# Mutating a nanobody against a bacterial tRNA hydroxylase domain

The target is a bacterial tRNA uridine(34) hydroxylase N-terminal domain-containing protein.

Target sequence: MEKQYRVLLYYQYVPIEDPETFTAEHLAFCKELGLLGRILVSAEGLNGTVSGTIEQTDKYMQALKEDPRFASMPIKIDEADGHAFKKCTSVIGMN

Starting nanobody, numbered sequentially rather than by an antibody scheme: QVQLQESGGGSVQPGGSLTLSCAASGYTSLINVMGWFRQAPGKENEGVAAINVRTGRTTYADSVKGRFTISRDNAKDTVYLRMNSLKPEDTAIYYCASTFGFTPDFGYFKYWGQGTQVTVSS

The predicted pose of the binder on its target:
């Protein structure tokens, strides 16, 4: 079975205490999963676009939905071919 | 789903030491923070120590700083709480907890163990 990629687009206005620590730890999680993309974090919320395989994006979405701040956050899902969203830098911690 | 099993509780005299263990099973690859909470009779549940299992960042309650150390063994999906210089006020049921989220302090934890009793008395 061939692996497929997804692109996830999401945003949520929700208080985030210590957004610098959140940004660093969230980035570590995303990198361990193998996601690429751009995620903006502030004290007022989260706004991101990430890509990964089906398995990687499923795990990421499960983790987000288990957090009460993001449990009801709508996530737009686009399917993509293998390298359609490829060379991206992860950028986290913007106000 | 995550299951947490604590061990290592018991009775000690003031000034003694104990080490608690918490083994996680289930969807452990998504756990970001594990920690310890405690509840003494008639008191609210309070955070004791927490560790981000990916970065190693730790947080401690002021009442235990310098006496308690949280550590992790990611190969075993286990965290430890080494408790030194124990005092009678440390007597409580200690609960292991974990979350897929990211909390810099003792905010949200979704998965909880059954608790283990620690008693510090003469």
């Amino acid at each position: 079975m061939e692996k497929q990629y997804r692109v996830l687009l999401y945003y949520q206005y929700v208080p985030i205490e210590d957004p610098e620590t959140f940004t660093a730890e969230h980035l570590a999680f995303c990198k361990e999963l193998g996601l690429l993309g751009r995620i903006l974090v502030s004290a007022e919320g989260l706004n991101g676009t990430v890509s990964g395989t089906i398995e990687q994006t499923d795990k990421y979405m499960q983790a987000l939905k288990e957090d009460p701040r993001f449990a009801s956050m709508p996530i737009k899902i686009d399917e993509a071919d293998g390298h359609a969203f490829k060379k991206c830098t992860s950028v986290i911690g913007m106000n | 789903q995550v299951q947490l099993q604590e061990s290592g509780g018991g009775s000690v005299q003031p000034g003694g030491s104990l080490t608690l263990s918490c083994a996680a099973s289930g969807y452990t690859s998504l756990i970001n923070v594990m920690g310890w909470f405690r509840q003494a009779p008639g008191k609210e549940n309070e955070g004791v120590a927490a560790i981000n299992v990916r970065t190693g960042r730790t947080t401690y309650a002021d009442s235990v700083k310098g006496r308690f150390t949280i550590s992790r063994d990611n190969a075993k999906d286990t965290v430890y709480l080494r408790m030194n210089s124990l005092k009678p006020e440390d007597t409580a049921i200690y609960y292991c907890a974990s979350t897929f989220g990211f909390t810099p302090d003792f905010g949200y934890f979704k998965y909880w163990g059954q608790g283990t009793q620690v008693t510090v008395s003469s």

All structures and effects described here are computed predictions, and none has been checked by experiment.

## Arg54 to Tyr and Arg57 to Tyr

Mutating Arg54 and Arg57 to Tyr in the nanobody's CDR2 sharply decreases predicted affinity relative to the starting design. Arg54 normally lies against target Phe29 and forms a salt bridge with Glu32, while Arg57 rests on target Thr21 and pairs with Glu25. The mutant cannot be placed reliably on the target, plausibly because neutral tyrosines leave both glutamates without their positive partners.

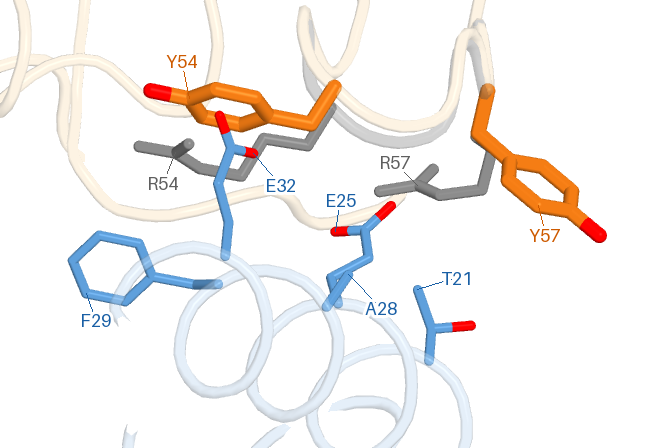
Arg54 to Tyr and Arg57 to Tyr, overlaid on the earlier pose near target Thr21, Glu25, Phe29 and Glu32, with old side chains gray, new ones orange and target residues blue. Dashes in these pictures mark polar contacts in a single prediction; some don't hold up in repeat predictions, and the text doesn't count them.

## Arg54 to Leu and Tyr111 to Thr

Arg54 to Leu, combined with Tyr111 to Thr in CDR3, gives a large predicted loss. Leucine cannot reproduce the salt bridge to target Glu32, and threonine is probably too short to replace Tyr111, which leans on target Glu66 and hydrogen-bonds to it. No dependable binding geometry emerges, and either mutation could be responsible.

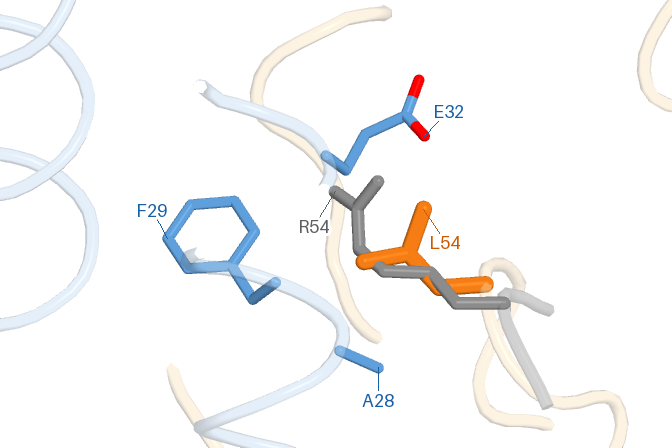
Arg54 to Leu beside target Ala28, Phe29 and Glu32.

## Leu30 to Gly and Tyr108 to Asp

Leu30 to Gly in CDR1, with Tyr108 to Asp in CDR3, is expected to reduce affinity. In the starting design, Leu30 sits against target Phe29, Lys59 and Gln62, and Tyr108 covers target Pro68. The mutant's placement is uncertain, but both mutations remove nonpolar surface that would otherwise be buried, a likely source of the loss.

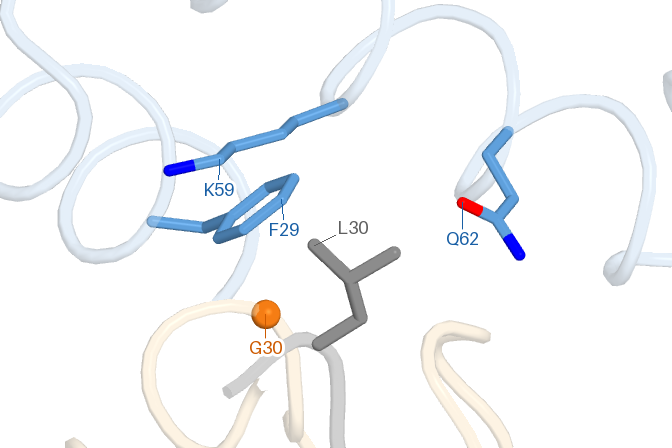
Leu30 to Gly near target Phe29, Lys59 and Gln62.

## Val33 to Phe and Asp105 to Thr

With Val33 to Phe in CDR1 and Asp105 to Thr in CDR3, predicted affinity increases. Val33 has no consistent contact, whereas the larger phenylalanine reaches target Glu25. Asp105 holds a negative charge close to target Glu17, and the neutral threonine removes it without making a lasting contact of its own. Added packing, relief of repulsion or both may explain the gain. This mutant becomes the current lead.

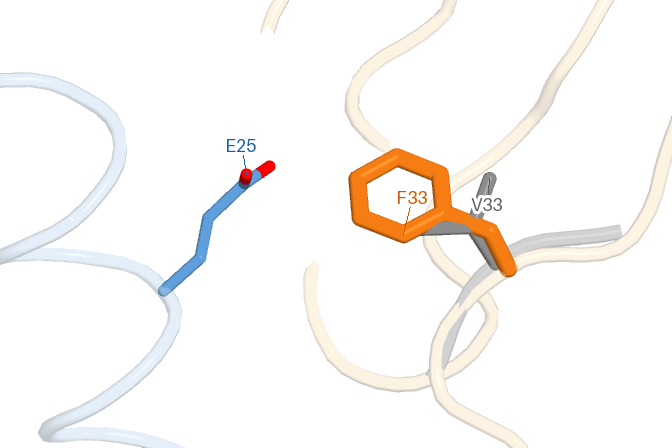
Val33 to Phe next to target Glu25.

## Asn52 to Glu and Tyr108 to His

A large predicted loss follows from Asn52 to Glu in CDR2 and Tyr108 to His. Asn52 hydrogen-bonds to target Glu25, so glutamate would replace a compatible partner with a like charge. Histidine also offers target Pro68 a smaller, more polar ring than tyrosine does. These explanations rest on the old contacts, since the mutant has no trustworthy pose.

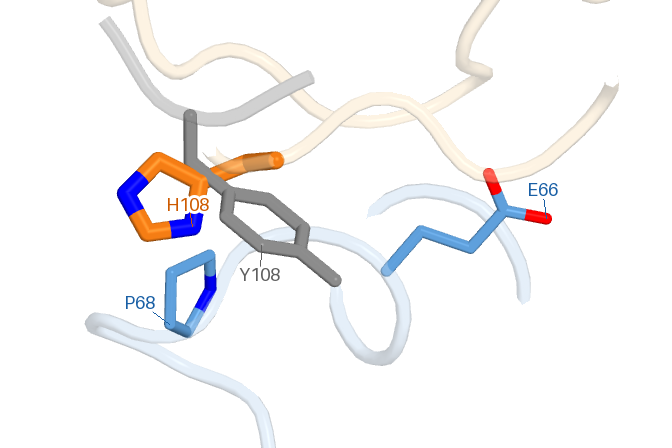
Tyr108 to His near target Glu66 and Pro68.

## Arg57 to Lys and Phe102 to Leu

Arg57 to Lys, together with Phe102 to Leu in CDR3, is expected to reduce affinity greatly. In the current lead, Phe102 nestles among target Phe22, Glu25, His26 and Phe29, and its backbone hydrogen-bonds to target Arg69. Leucine is still hydrophobic but lacks a flat ring to lay against these aromatic neighbours. Likewise, lysine keeps the charge of Arg57 but loses the broad guanidinium group that pairs with target Glu25. Although both swaps look conservative, together they leave the complex poorly defined.

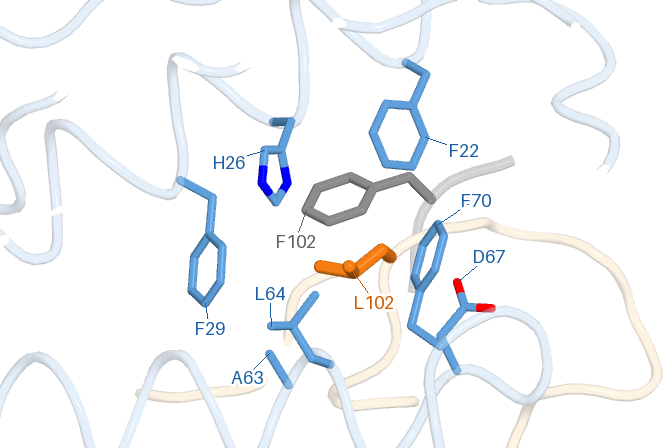
Phe102 to Leu among target Phe22, His26, Phe29, Leu64 and Phe70.

## Leu30 to Ile and Gly107 to Glu

Leu30 to Ile, with Gly107 to Glu in CDR3, yields a predicted gain. Ile30 keeps the contacts with target Phe29, Lys59 and Gln62 and adds Ala63. Nanobody position 107 makes no consistent contact before or after.

The surrounding interface also shifts. Nanobody Phe102 gains target Ala63 and Leu64 while giving up Glu25 and its backbone hydrogen bond to Arg69. Nanobody Thr55 now meets target Glu25, which Phe33 no longer touches. Isoleucine's different branching may let the loops settle more snugly, though an indirect effect of Glu107 is also possible. Both mutations join the current lead.

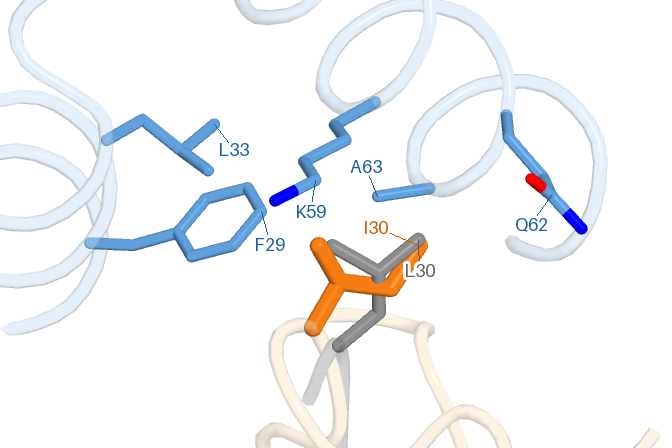
Leu30 to Ile among target Phe29, Leu33, Lys59, Gln62 and Ala63.

## Gly101 to Tyr and Glu107 to Tyr

Predicted affinity decreases steeply when Gly101 and Glu107, both in CDR3, are mutated to Tyr. Gly101 only grazes target Asp67, and Glu107 has no regular partner, so lost contacts do not explain the result. The mutant has no reliable pose, perhaps because position 101 lacks room for a ring or needs glycine's backbone flexibility.

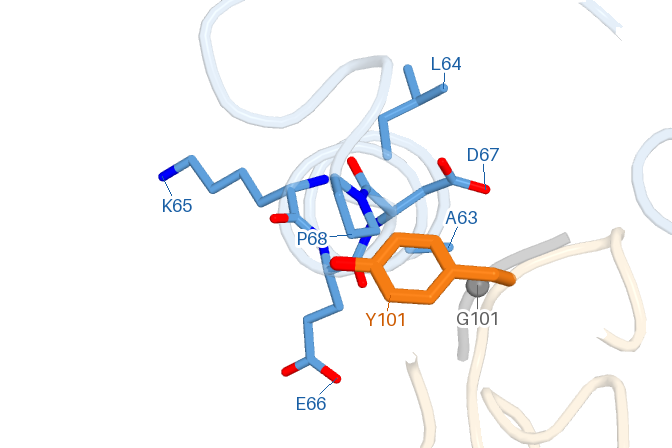
Gly101 to Tyr, overlaid on the earlier pose beside target residues Ala63 through Pro68.

## Arg54 to Ile and Thr103 to Trp

The mutant carrying Arg54 to Ile and, in CDR3, Thr103 to Trp shows a large predicted loss. Arg54 lies along target Ala28, Phe29 and Glu32, forming its salt bridge with the last, and Thr103 hydrogen-bonds to target Arg69. Isoleucine has no charge and bulky tryptophan has no hydroxyl, and the mutant finds no convincing placement. Every Arg54 replacement so far accompanies a large loss, which suggests that the arginine matters, although none changes it alone.

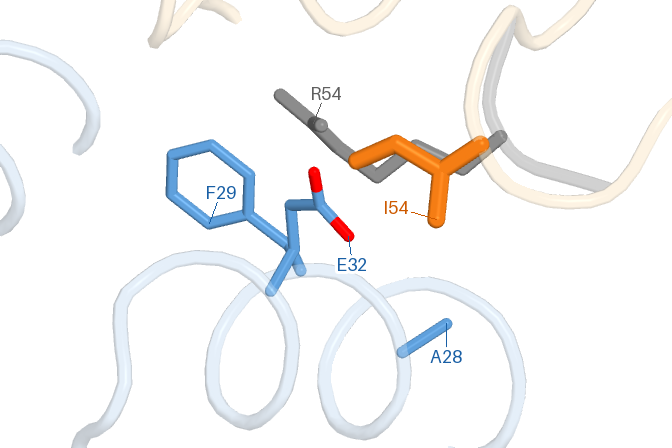
Arg54 to Ile beside target Ala28, Phe29 and Glu32.

## Ser29 to Arg and Phe102 to Leu

Pairing Ser29 to Arg in CDR1 with Phe102 to Leu strongly decreases predicted affinity. Ser29 only brushes target Lys59, and arginine makes similarly faint contact with target Lys59 and Glu32. Leu102 still touches target Phe22, His26, Phe29 and Phe70 and retains a backbone hydrogen bond to Asp67, but it loses phenylalanine's packing against Ala63, Leu64 and Asp67. Nanobody Phe33 regains target Glu25, evidently without compensating.

Leu102 has now accompanied a large loss alongside two different mutations. A reasonable inference is that the full ring is needed to span the pocket between the target's helices.

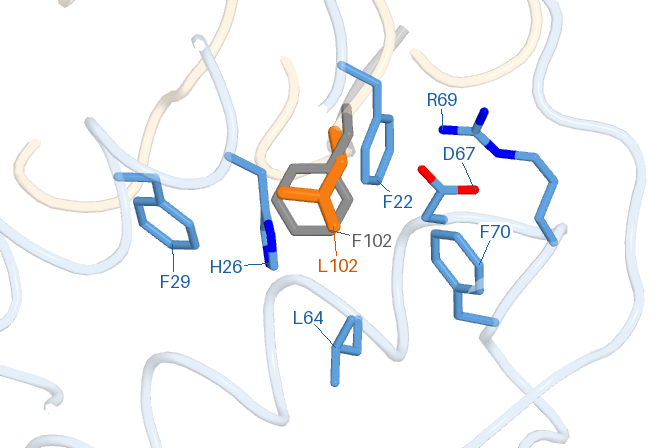
Phe102 to Leu surrounded by target Phe22, His26, Phe29, Leu64, Asp67 and Phe70.

## Tyr27 to Trp and Asn52 to Leu

Tyr27 to Trp in CDR1 and Asn52 to Leu are together expected to reduce affinity severely. Tyr27 rests against target Lys59 and Gln62, where a larger ring may fit poorly. Leucine is close to asparagine in size but cannot supply its hydrogen bond to target Glu25. With the mutant's pose unresolved, either explanation remains open.

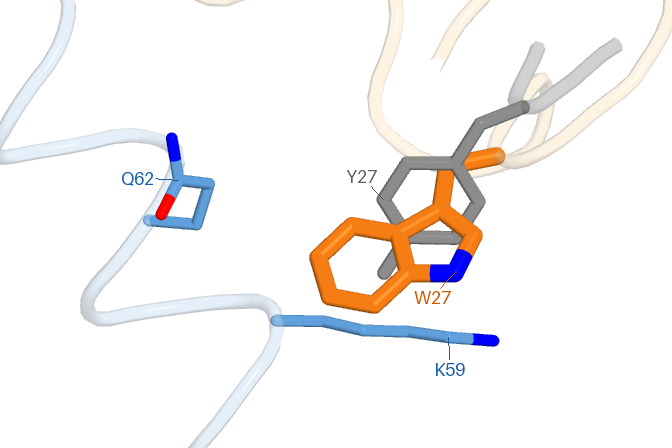
Tyr27 to Trp near target Lys59 and Gln62.

## Asn32 to Gly and Tyr111 to Arg

Asn32 to Gly in CDR1, with Tyr111 to Arg, produces a predicted loss. Glycine gives up asparagine's contact with target Phe29, while Arg111 replaces a hydrogen bond to target Glu66 with a salt bridge. Elsewhere in the nanobody, Thr55 trades packing for a hydrogen bond to target Glu25, the Phe100 backbone gains one to target Glu66, and Phe102 loses target Phe70. New polar interactions must pay the cost of shedding water, which may be why they fail to offset the lost packing.

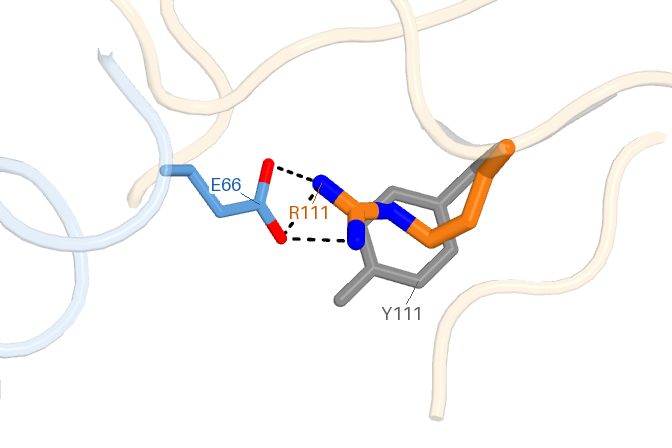
Tyr111 to Arg beside target Glu66.

## Asn32 to Asp and Arg57 to Glu

Predicted affinity decreases by a wide margin with Asn32 to Asp and Arg57 to Glu. The first would put a charge against the nonpolar ring of target Phe29, and the second would turn attraction to target Glu25 into repulsion. Both are plausible penalties, but there is no dependable mutant complex in which to inspect them.

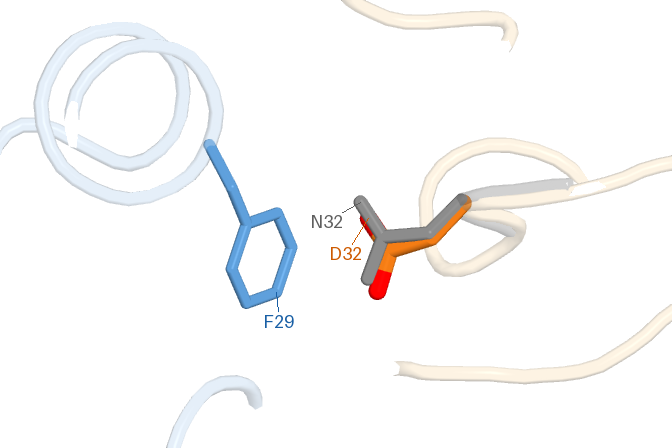
Asn32 to Asp, overlaid on the earlier pose next to target Phe29.

## Phe100 to Ile and Tyr108 to Phe

In CDR3, Phe100 to Ile and Tyr108 to Phe bring a large predicted loss. Ile100 touches the same target residues as phenylalanine: Gln62, Ala63 and Glu66. Tyr108 in the current lead lies across target Asp67, Pro68 and Arg69 and hydrogen-bonds to Arg69, whereas Phe108 keeps only Pro68. Nanobody Phe102 also slips away from target Phe70. The contacts point to the missing tyrosine hydroxyl, although Ile100 could contribute.

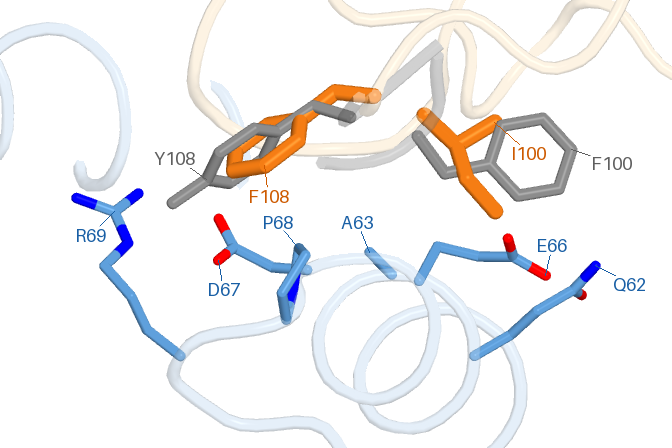
Phe100 to Ile and Tyr108 to Phe near target Gln62, Ala63 and Glu66 through Arg69.

## Ser29 to Ala and Phe100 to Asn

Ser29 to Ala with Phe100 to Asn is expected to enhance affinity. Alanine, like serine, only skims target Lys59. Asn100 gives up packing against target Gln62 and Ala63 but stays against Glu66 and hydrogen-bonds to it. An amide donor may suit this carboxylate better than a nonpolar ring does, though Ala29 may share the credit. The current lead takes on both mutations.

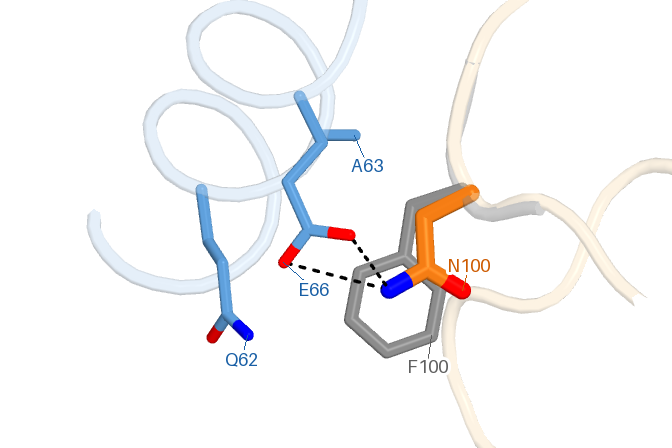
Phe100 to Asn beside target Gln62, Ala63 and Glu66.

## Asn32 to Leu and Tyr108 to Arg

Asn32 to Leu and Tyr108 to Arg greatly decrease predicted affinity. Leucine might seem a natural partner for target Phe29, but it may not fit where asparagine does. Arg108 would remove the ring that covers the target's Asp67 to Arg69 loop and bring a like charge near Arg69. The mutant cannot be positioned with confidence, and the current lead stands.

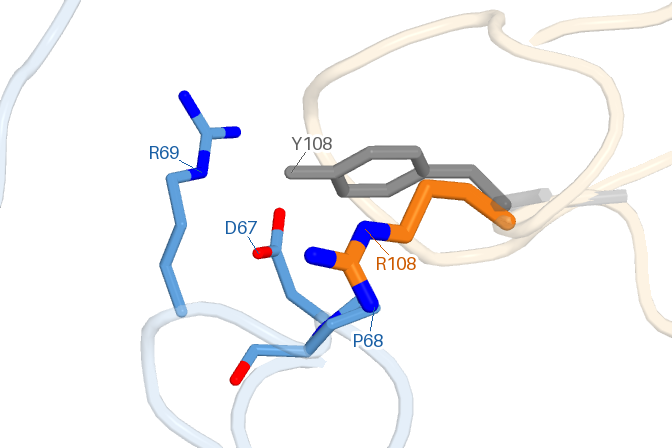
Tyr108 to Arg, overlaid on the earlier pose near target Asp67, Pro68 and Arg69.

## The final design

The best design overall carries Ser29 to Ala, Leu30 to Ile, Val33 to Phe, Phe100 to Asn, Asp105 to Thr and Gly107 to Glu. It shows a large predicted gain over the start, and its interface is modelled with confidence.

Final sequence: QVQLQESGGGSVQPGGSLTLSCAASGYTAIINFMGWFRQAPGKENEGVAAINVRTGRTTYADSVKGRFTISRDNAKDTVYLRMNSLKPEDTAIYYCASTNGFTPTFEYFKYWGQGTQVTVSS

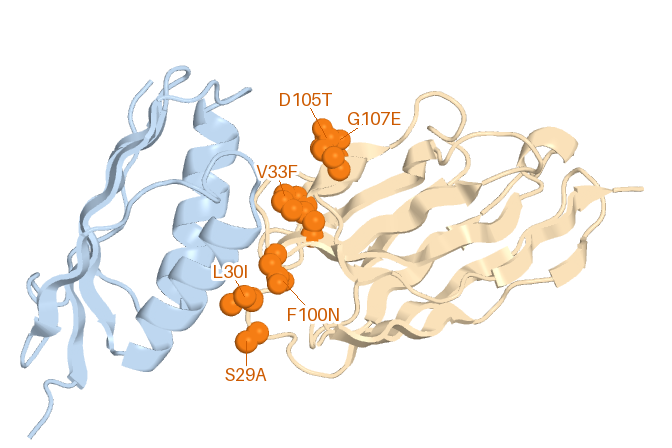
The final complex, with the target pale blue, the nanobody pale orange and side chains that differ from the start as orange spheres.

## What this target wants from a binder

The predictions favor an aromatic centre bordered by well-matched polar groups, though paired mutations make each residue's role an inference. Nanobody Phe102 fills the pocket lined by target Phe22, His26, Phe29, Ala63, Leu64 and Phe70. Beside it, the nanobody's branched, hydrophobic Ile30 and compact Asn32 cover target Phe29.

Around the target's glutamates, positive charges and hydrogen-bond donors are favored. Target Glu25 pairs with nanobody Arg57 and Asn52, with Phe33 and Thr55 alongside in the final model. Target Glu32 pairs with nanobody Arg54 and framework Lys76. Target Glu66 takes neutral donors, nanobody Asn100 and Tyr111. At target Arg69, the favored nanobody partners are the hydroxyl-bearing Thr103 and Tyr108.

The predictions argue against replacing the nanobody's Arg54, Arg57, Asn52, Asn32 or Tyr108, shrinking Phe102, stripping the side chain from position 30, adding bulk at 101 or 103, or placing acids near the target's glutamates. Even apparently conservative swaps deserve caution when they remove a ring, hydroxyl or guanidinium group that the interface relies on.